Biochemist: The target is the bacterial mercuric resistance operon regulatory protein, and its partner is an 80-residue minibinder.

Target sequence: MAGLTIGKVAEAAGVNIDTLRYYERRGLIPKPARTHSNYRVYSPETISRVRFVKRAQALGFSLEQIRGLLELRTAQGARCEDVRRRAEEKIRELDAKIQALERMKEALQSLVRACAGSGPVIDCPIIESLDSPTSEGTSWTKNDH

Starting binder: SADEALYAETVRQRQAIKQFIAQLHAILATGQLSPGDERTVRQLIRSEQREAAEKLDLIQFLEEDRAQGVPDTDDDNRRR

Here is the predicted structure of the unmutated complex.
């Protein structure tokens, strides 16, 4: 049975060879089988597994979380609701990030509303807020160890 | 090479995460968030720190490969 080289797997899955070696180190793909001459061979299933990892990363899953998903795929007795629960946890993490970004946006909107759009840069409320050592320049919050 | 591109991109991504973490700390330092919002931002910081740690781990893996002299091959794992 002809196996796949690491380069063929990388090309088919759309990743660098070093990414494959790293996934192997992290336990996301199995160690390859060896030929009589001790060369690595990969199965076509490895391609689908790498694609799964890549797609899950695109949704924001960490490699540790992806290992947990892969374990569920092969676990006896695993149910779709186990996968659903992990997706719901990811959604909550994403909601937290969206919330933080909205707060950053709101802070900038307030600074923009305070800026008349004229005058020298040194008097610009946006610059003053970013340079604002007068209130935060005491360093008590930055030096409170 | 593809190795150099992956390394450079991973370093860039980690730096971007570190800058975002710094912005999240700056938001906390304003004192303008509700306790619930502060908890949310602190949870996000921890999540971003974990992702930065994964990037650092990959960086160190790639640096380890260079130190060992492992060849970068496109399509040949018949080498020993």
């Amino acid at each position: 049975m002809a196996g796949l080289t690491i380069g063929k797997v990388a090309e088919a899955a759309g990743v660098n060879i070093d990414t494959l070696r790293y996934y192997e180190r992290r336990g996301l793909i199995p160690k390859p089988a060896r030929t009589h001459s001790n060369y690595r061979v990969y199965s076509p299933e490895t391609i689908s597994r790498v694609r799964f990892v890549k797609r899950a990363q695109a949704l924001g899953f960490s490699l540790e979380q992806i290992r947990g998903l892969l374990e569920l795929r092969t676990a006896q007795g695993a149910r779709c609701e186990d996968v659903r629960r992990r997706a719901e946890e990811k959604i909550r993490e994403l909601d937290a990030k969206i919330q933080a970004l909205e707060r950053m946006k709101e802070a900038l909107q307030s600074l923009v509303r305070a800026c008349a759009g004229s005058g020298p840069v040194i008097d610009c409320p946006i610059i003053e807020s970013l340079d604002s050592p007068t209130s935060e320049g005491t360093s008590w919050t930055k030096n409170d160890h | 090479s593809a190795d150099e591109a992956l390394y450079a991109e991973t370093v860039r991504q980690r730096q971007a995460i570190k800058q975002f973490i710094a912005q999240l700390h700056a938001i906390l330092a304003t004192g303008q968030l509700s306790p619930g919002d502060e908890r949310t931002v602190r949870q996000l910081i921890r999540s971003e720190q974990r992702e930065a740690a994964e990037k650092l781990d990959l960086i160190q893996f790639l640096e380890e490969d260079r130190a060992q002299g492992v060849p970068d091959t496109d399509d040949d794992n018949r080498r020993r």

Where is the site?

Structural biologist: It spans two patches of the target. One includes the helix bearing D18, R21, Y22 and R25, with nearby strands and loops; the other is the helical stretch from A96 to M104. The binder meets them with two helices and a looping tail. Every structure and binding outcome here is a computer prediction, with nothing measured. Each mutant is compared with the template, meaning the best design so far.

Biochemist: What happens with D57A and L58V together in the binder?

Structural biologist: That mutant comes out far behind in the prediction. Both original residues sit in helix 2 and rest against the target's Y22, with D57 also hydrogen bonding to it. With the smaller side chains, the binder cannot be placed reliably. Poorer coverage of Y22 is a plausible cause, but neither replacement can be blamed alone.

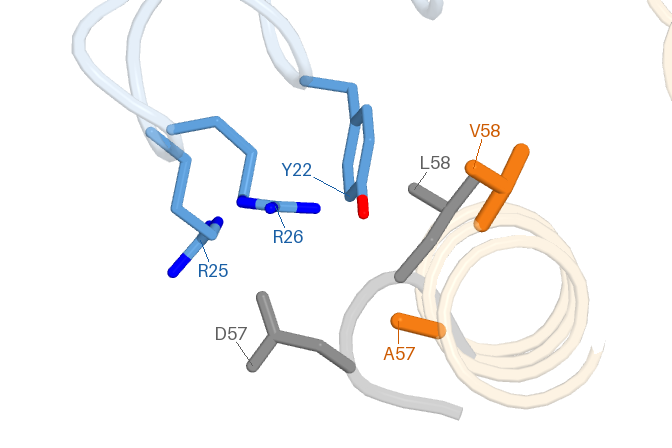
Binder replacements D57A and L58V, with old side chains in gray, new ones in orange, and target residues Y22, R25 and R26 in blue. Each close-up shows one of several predicted models, with close polar atoms joined by dashes; the text follows the consensus of the predictions, so the two can differ.

Biochemist: And L62K, in the same helix?

Structural biologist: It also falls far behind. Leucine lies against the target's D18, while the lysine mutant has no dependable pose. A positive charge looks attractive beside aspartate, but this position may need leucine's compact, nonpolar shape.

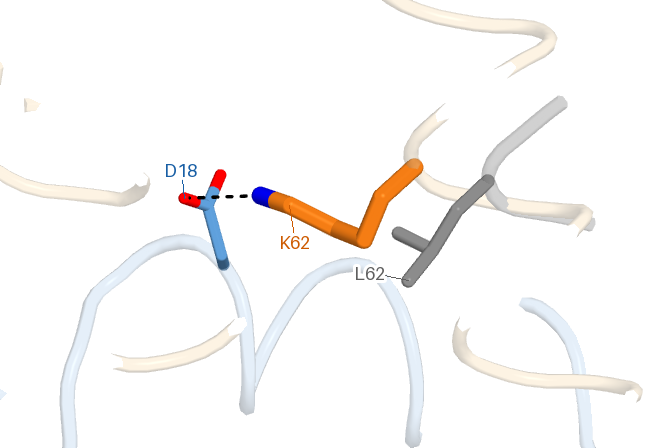
The L62K replacement beside target residue D18.

Biochemist: How about D3N with L24Y, both in helix 1?

Structural biologist: The prediction puts them about level with the template. Asparagine turns a like-charge encounter with the target's D18 into a hydrogen bond, and position 24 shifts its contact from target M104 to A100. The binder's L6 gains contact with target N16, while its F20 loses M104. Gains and losses may cancel, and neither replacement is kept.

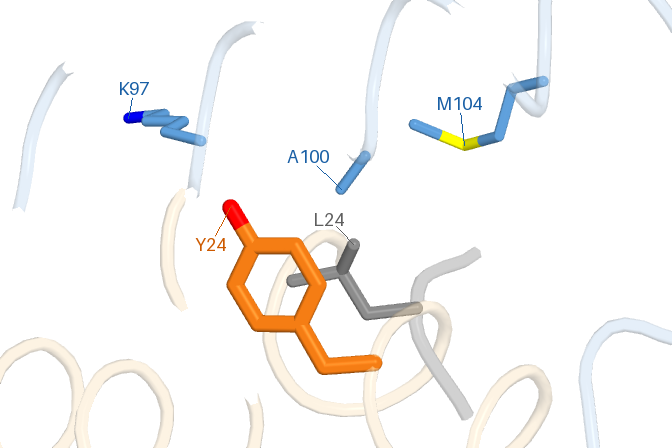
L24Y with the target's K97, A100 and M104.

Biochemist: What does L6Q do?

Structural biologist: It makes little difference. In helix 1, leucine only grazes the target's N16, D18 and T19, whereas glutamine hydrogen bonds to N16 and T19. An amide suits these polar neighbors, but its bonds may merely replace ones made with water.

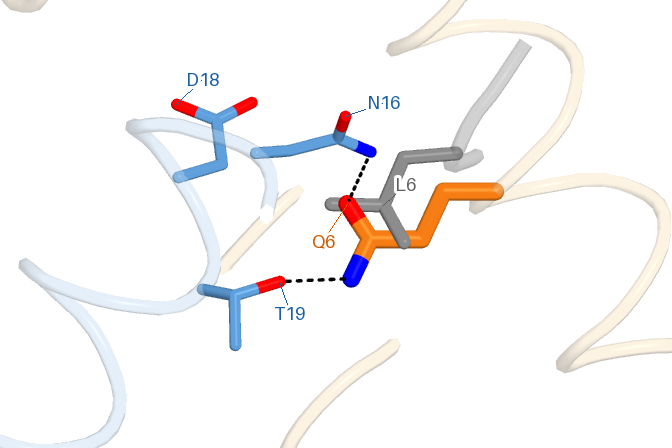
L6Q near target residues N16, D18 and T19.

Biochemist: And N77R, in the tail?

Structural biologist: Again, roughly a tie. Asparagine brushes the target's Y39 and R40, and arginine finds no consistent partner, so there seems little to lose or gain.

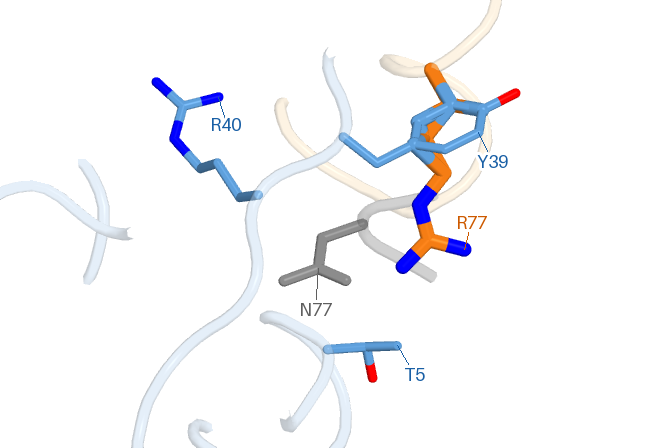
N77R with target T5, Y39 and R40, the old binder overlaid on the new pose.

Biochemist: Back in helix 2, how does L62Y fare?

Structural biologist: It comes out behind in the prediction. Where leucine fits against the target's D18, tyrosine leaves the binder's placement uncertain. Since both a flexible cation and a bulky aromatic do worse, I infer that leucine's size and shape matter here.

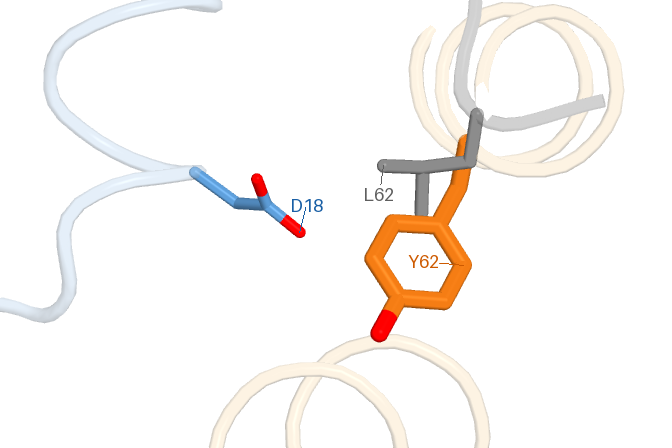
L62Y alongside the target's D18.

Biochemist: What about E54M?

Structural biologist: This mutant trails the template. The helix 2 glutamate touches the target's L63 and hydrogen bonds to its backbone; with methionine, no trustworthy pose emerges. A thioether is a poor hydrogen bond acceptor compared with a carboxylate, so it probably cannot hold that target loop in the same way.

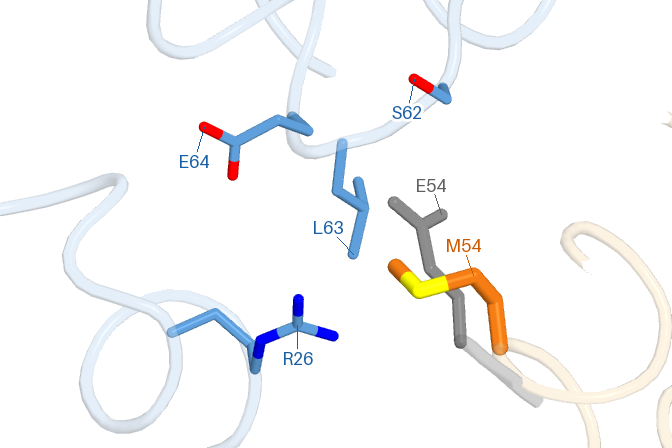
E54M among target residues R26, S62, L63 and E64.

Biochemist: And D3R, in helix 1?

Structural biologist: It comes out far ahead in the prediction and becomes the template. Aspartate puts a negative charge near the target's D18, whereas arginine lies against D18 and forms a salt bridge, despite approaching the target's positive R21. The pose shifts too: the binder's D74 now hydrogen bonds to target T5 and the backbone of G7, nestling against that glycine. The mutant containing D3N only ties, which suggests that reversing the charge matters more than removing it, though L24Y clouds that comparison.

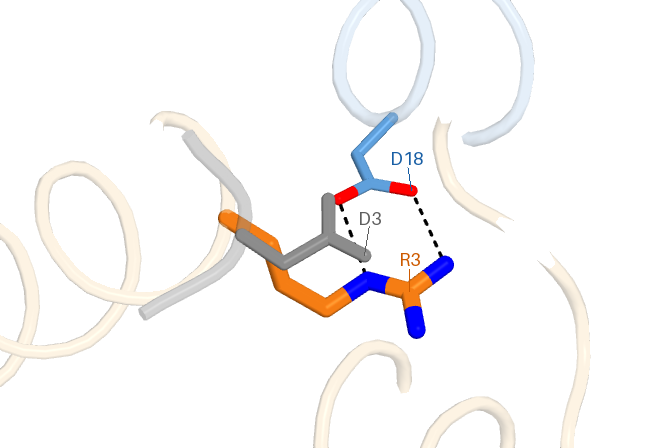
D3R next to target residue D18.

Biochemist: What comes of R79A with R80D, at the tail's tip?

Structural biologist: Essentially no change, so neither is retained. Position 79 trades a faint contact with the target's Y39 for one with N38. Position 80 goes from skimming target R34 to a salt bridge with R40. An ion pair at a chain end may be too mobile to add much.

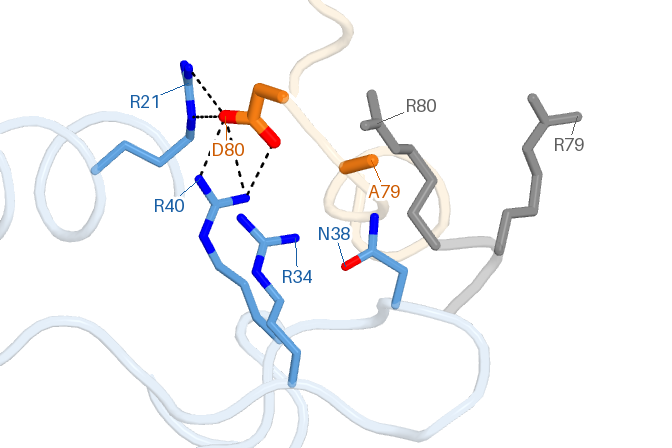
R79A and R80D with target R21, R34, N38 and R40, the old binder overlaid on the new pose.

Biochemist: How does D65L compare?

Structural biologist: It moves ahead and is carried forward. This helix 2 aspartate forms a salt bridge with the target's R21 but also sits near the negative D18. Leucine gives up the bridge and settles against D18. Meanwhile, the binder's E64 gains a salt bridge with target R25, and its R78 a hydrogen bond to target Y39. Relief from repulsion, together with these contacts, probably outweighs the lost ion pair.

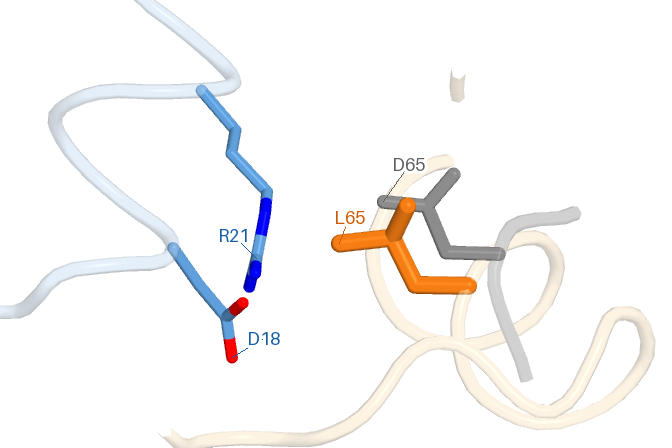
D65L with the target's D18 and R21.

Biochemist: What about F61H together with R78E?

Structural biologist: The prediction places that pair behind. In helix 2, phenylalanine covers the target's R21, Y22 and R25; histidine keeps only Y22 and R25, although the binder's L65 picks up R21. In the tail, glutamate loses arginine's hydrogen bond to target Y39 and scarcely reaches R40. The smaller, more polar ring, the lost bond, or both could be responsible.

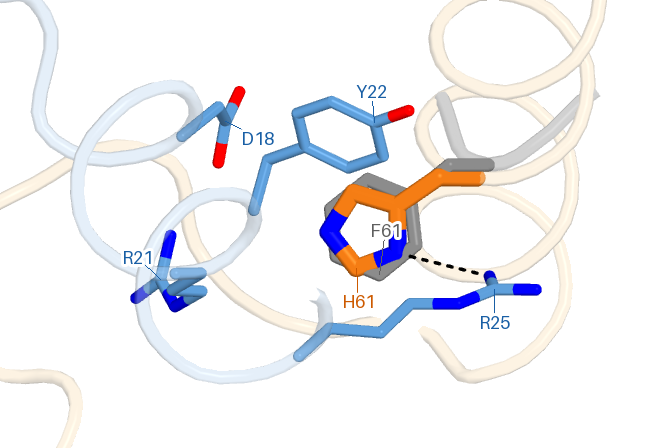
F61H beside target residues D18, R21, Y22 and R25.

Biochemist: And I27L together with R78W?

Structural biologist: This pair comes out ahead, and both join the template. In helix 1, isoleucine contacts the target's M104, while leucine reaches A100 and R103 as well. Tryptophan exchanges the hydrogen bond to target Y39 for contact with R21 and R40, and the binder's D76 gains a salt bridge to R40. Leucine's branching may fit the helix surface better, and broad aromatic rings often lie well against arginines, but their contributions cannot be separated.

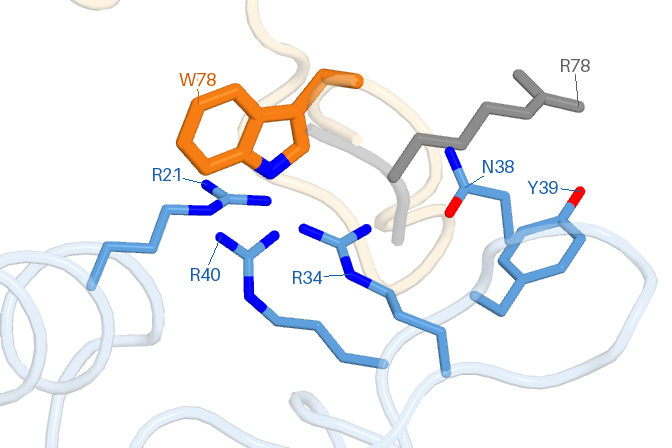
R78W amid the target's R21, R34, N38, Y39 and R40.

Biochemist: What does D37E do in helix 2?

Structural biologist: It draws level, so aspartate stays. Either acid forms a salt bridge with the target's R103. The backbone of binder Q32 gains a hydrogen bond to R103, while binder D76 loses its bridges to target R21 and R40, perhaps offsetting that.

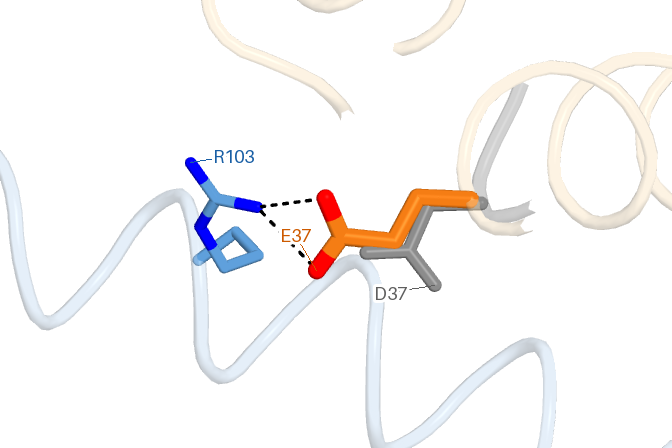
D37E facing target residue R103.

Biochemist: How about E51N?

Structural biologist: The prediction hardly moves. This helix 2 glutamate only skirts the target's G60 and K97, and asparagine is similarly marginal at S62. The position appears peripheral.

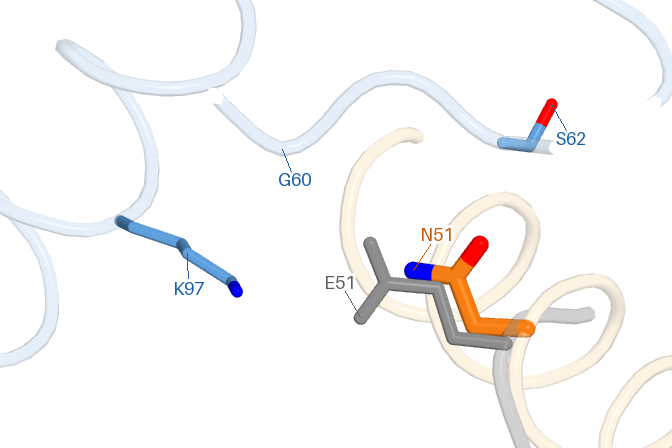
E51N near the target's G60, S62 and K97.

Biochemist: And R79S?

Structural biologist: Neither ahead nor behind. The tail swaps a glancing contact with target N38 for one with R34. As with alanine earlier, this side chain seems to contribute little.

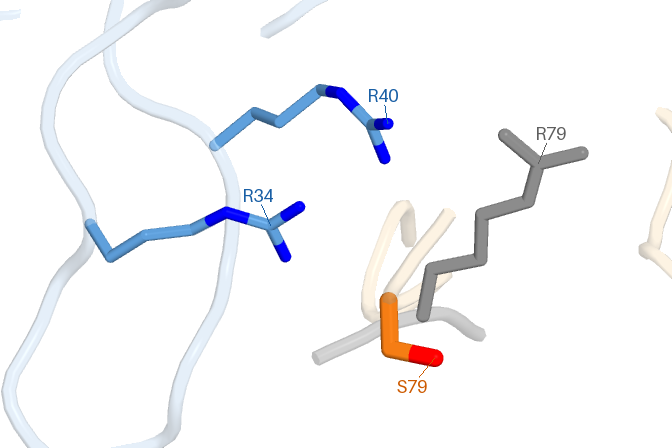
R79S with target residues R34 and R40.

Biochemist: What happens with L58F?

Structural biologist: It comes out about even and is not kept. Phenylalanine preserves leucine's contact from helix 2 to the target's Y22 and adds T19. However, binder A2 loses its backbone hydrogen bond to target N16, and binder D76 loses its bridge to R21 and its packing against R40. The larger ring may gain locally at a cost elsewhere.

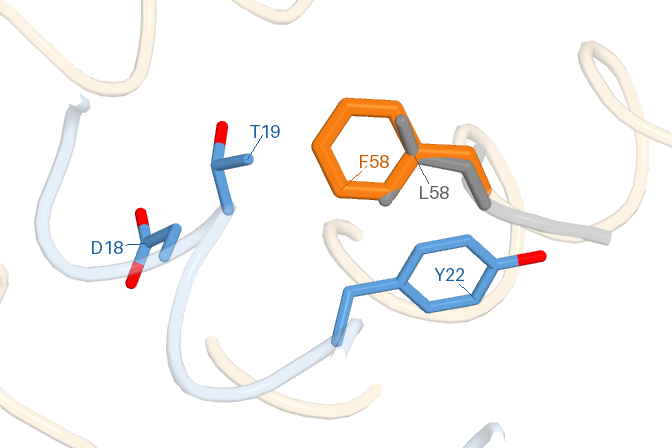
L58F beside the target's D18, T19 and Y22.

Biochemist: Which design is best overall?

Structural biologist: The one carrying D3R, I27L, D65L and R78W. It comes out far ahead of the start in the prediction, with a confidently modelled interface.

Its sequence is: SAREALYAETVRQRQAIKQFIAQLHALLATGQLSPGDERTVRQLIRSEQREAAEKLDLIQFLEELRAQGVPDTDDDNWRR

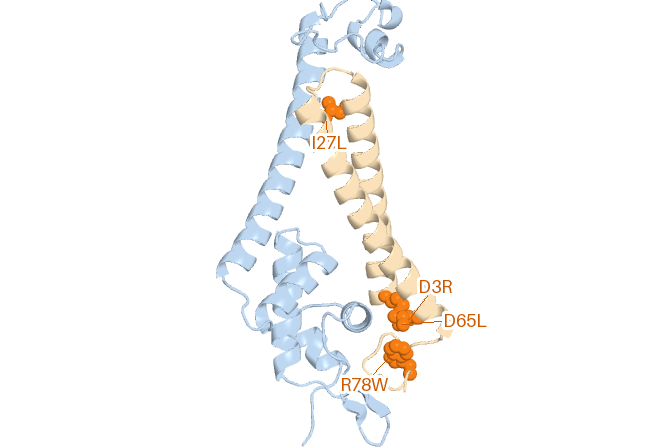
The whole final complex, with the target in pale blue, the binder in pale orange, and side chains that differ from the start as orange spheres.

Biochemist: So what does this target want from a binder?

Structural biologist: Around the target's D18, the predictions favor arginine at binder position 3 and leucines at 62 and 65. At target Y22, they favor keeping the binder's hydrogen-bonding D57, a sizeable hydrophobe at 58 and the aromatic F61, though D57 and F61 are only changed in pairs. Binder E54 supplies an acceptor for the target's L63 backbone.

On the other patch, the binder's nonpolar F20, L24, L27 and L44 cover the target helix from K97 to M104, while acids at 37 and 48 pair with target R103 and K97. Tryptophan at binder position 78, against target R21 and R40, is favored in combination with L27.

The predictions argue against acids at binder positions 3 and 65, lysine or tyrosine at 62, methionine at 54, and shrinking 57 and 58 together. Extra polar contacts at the fringe, as at 6 and 80, bring little predicted benefit.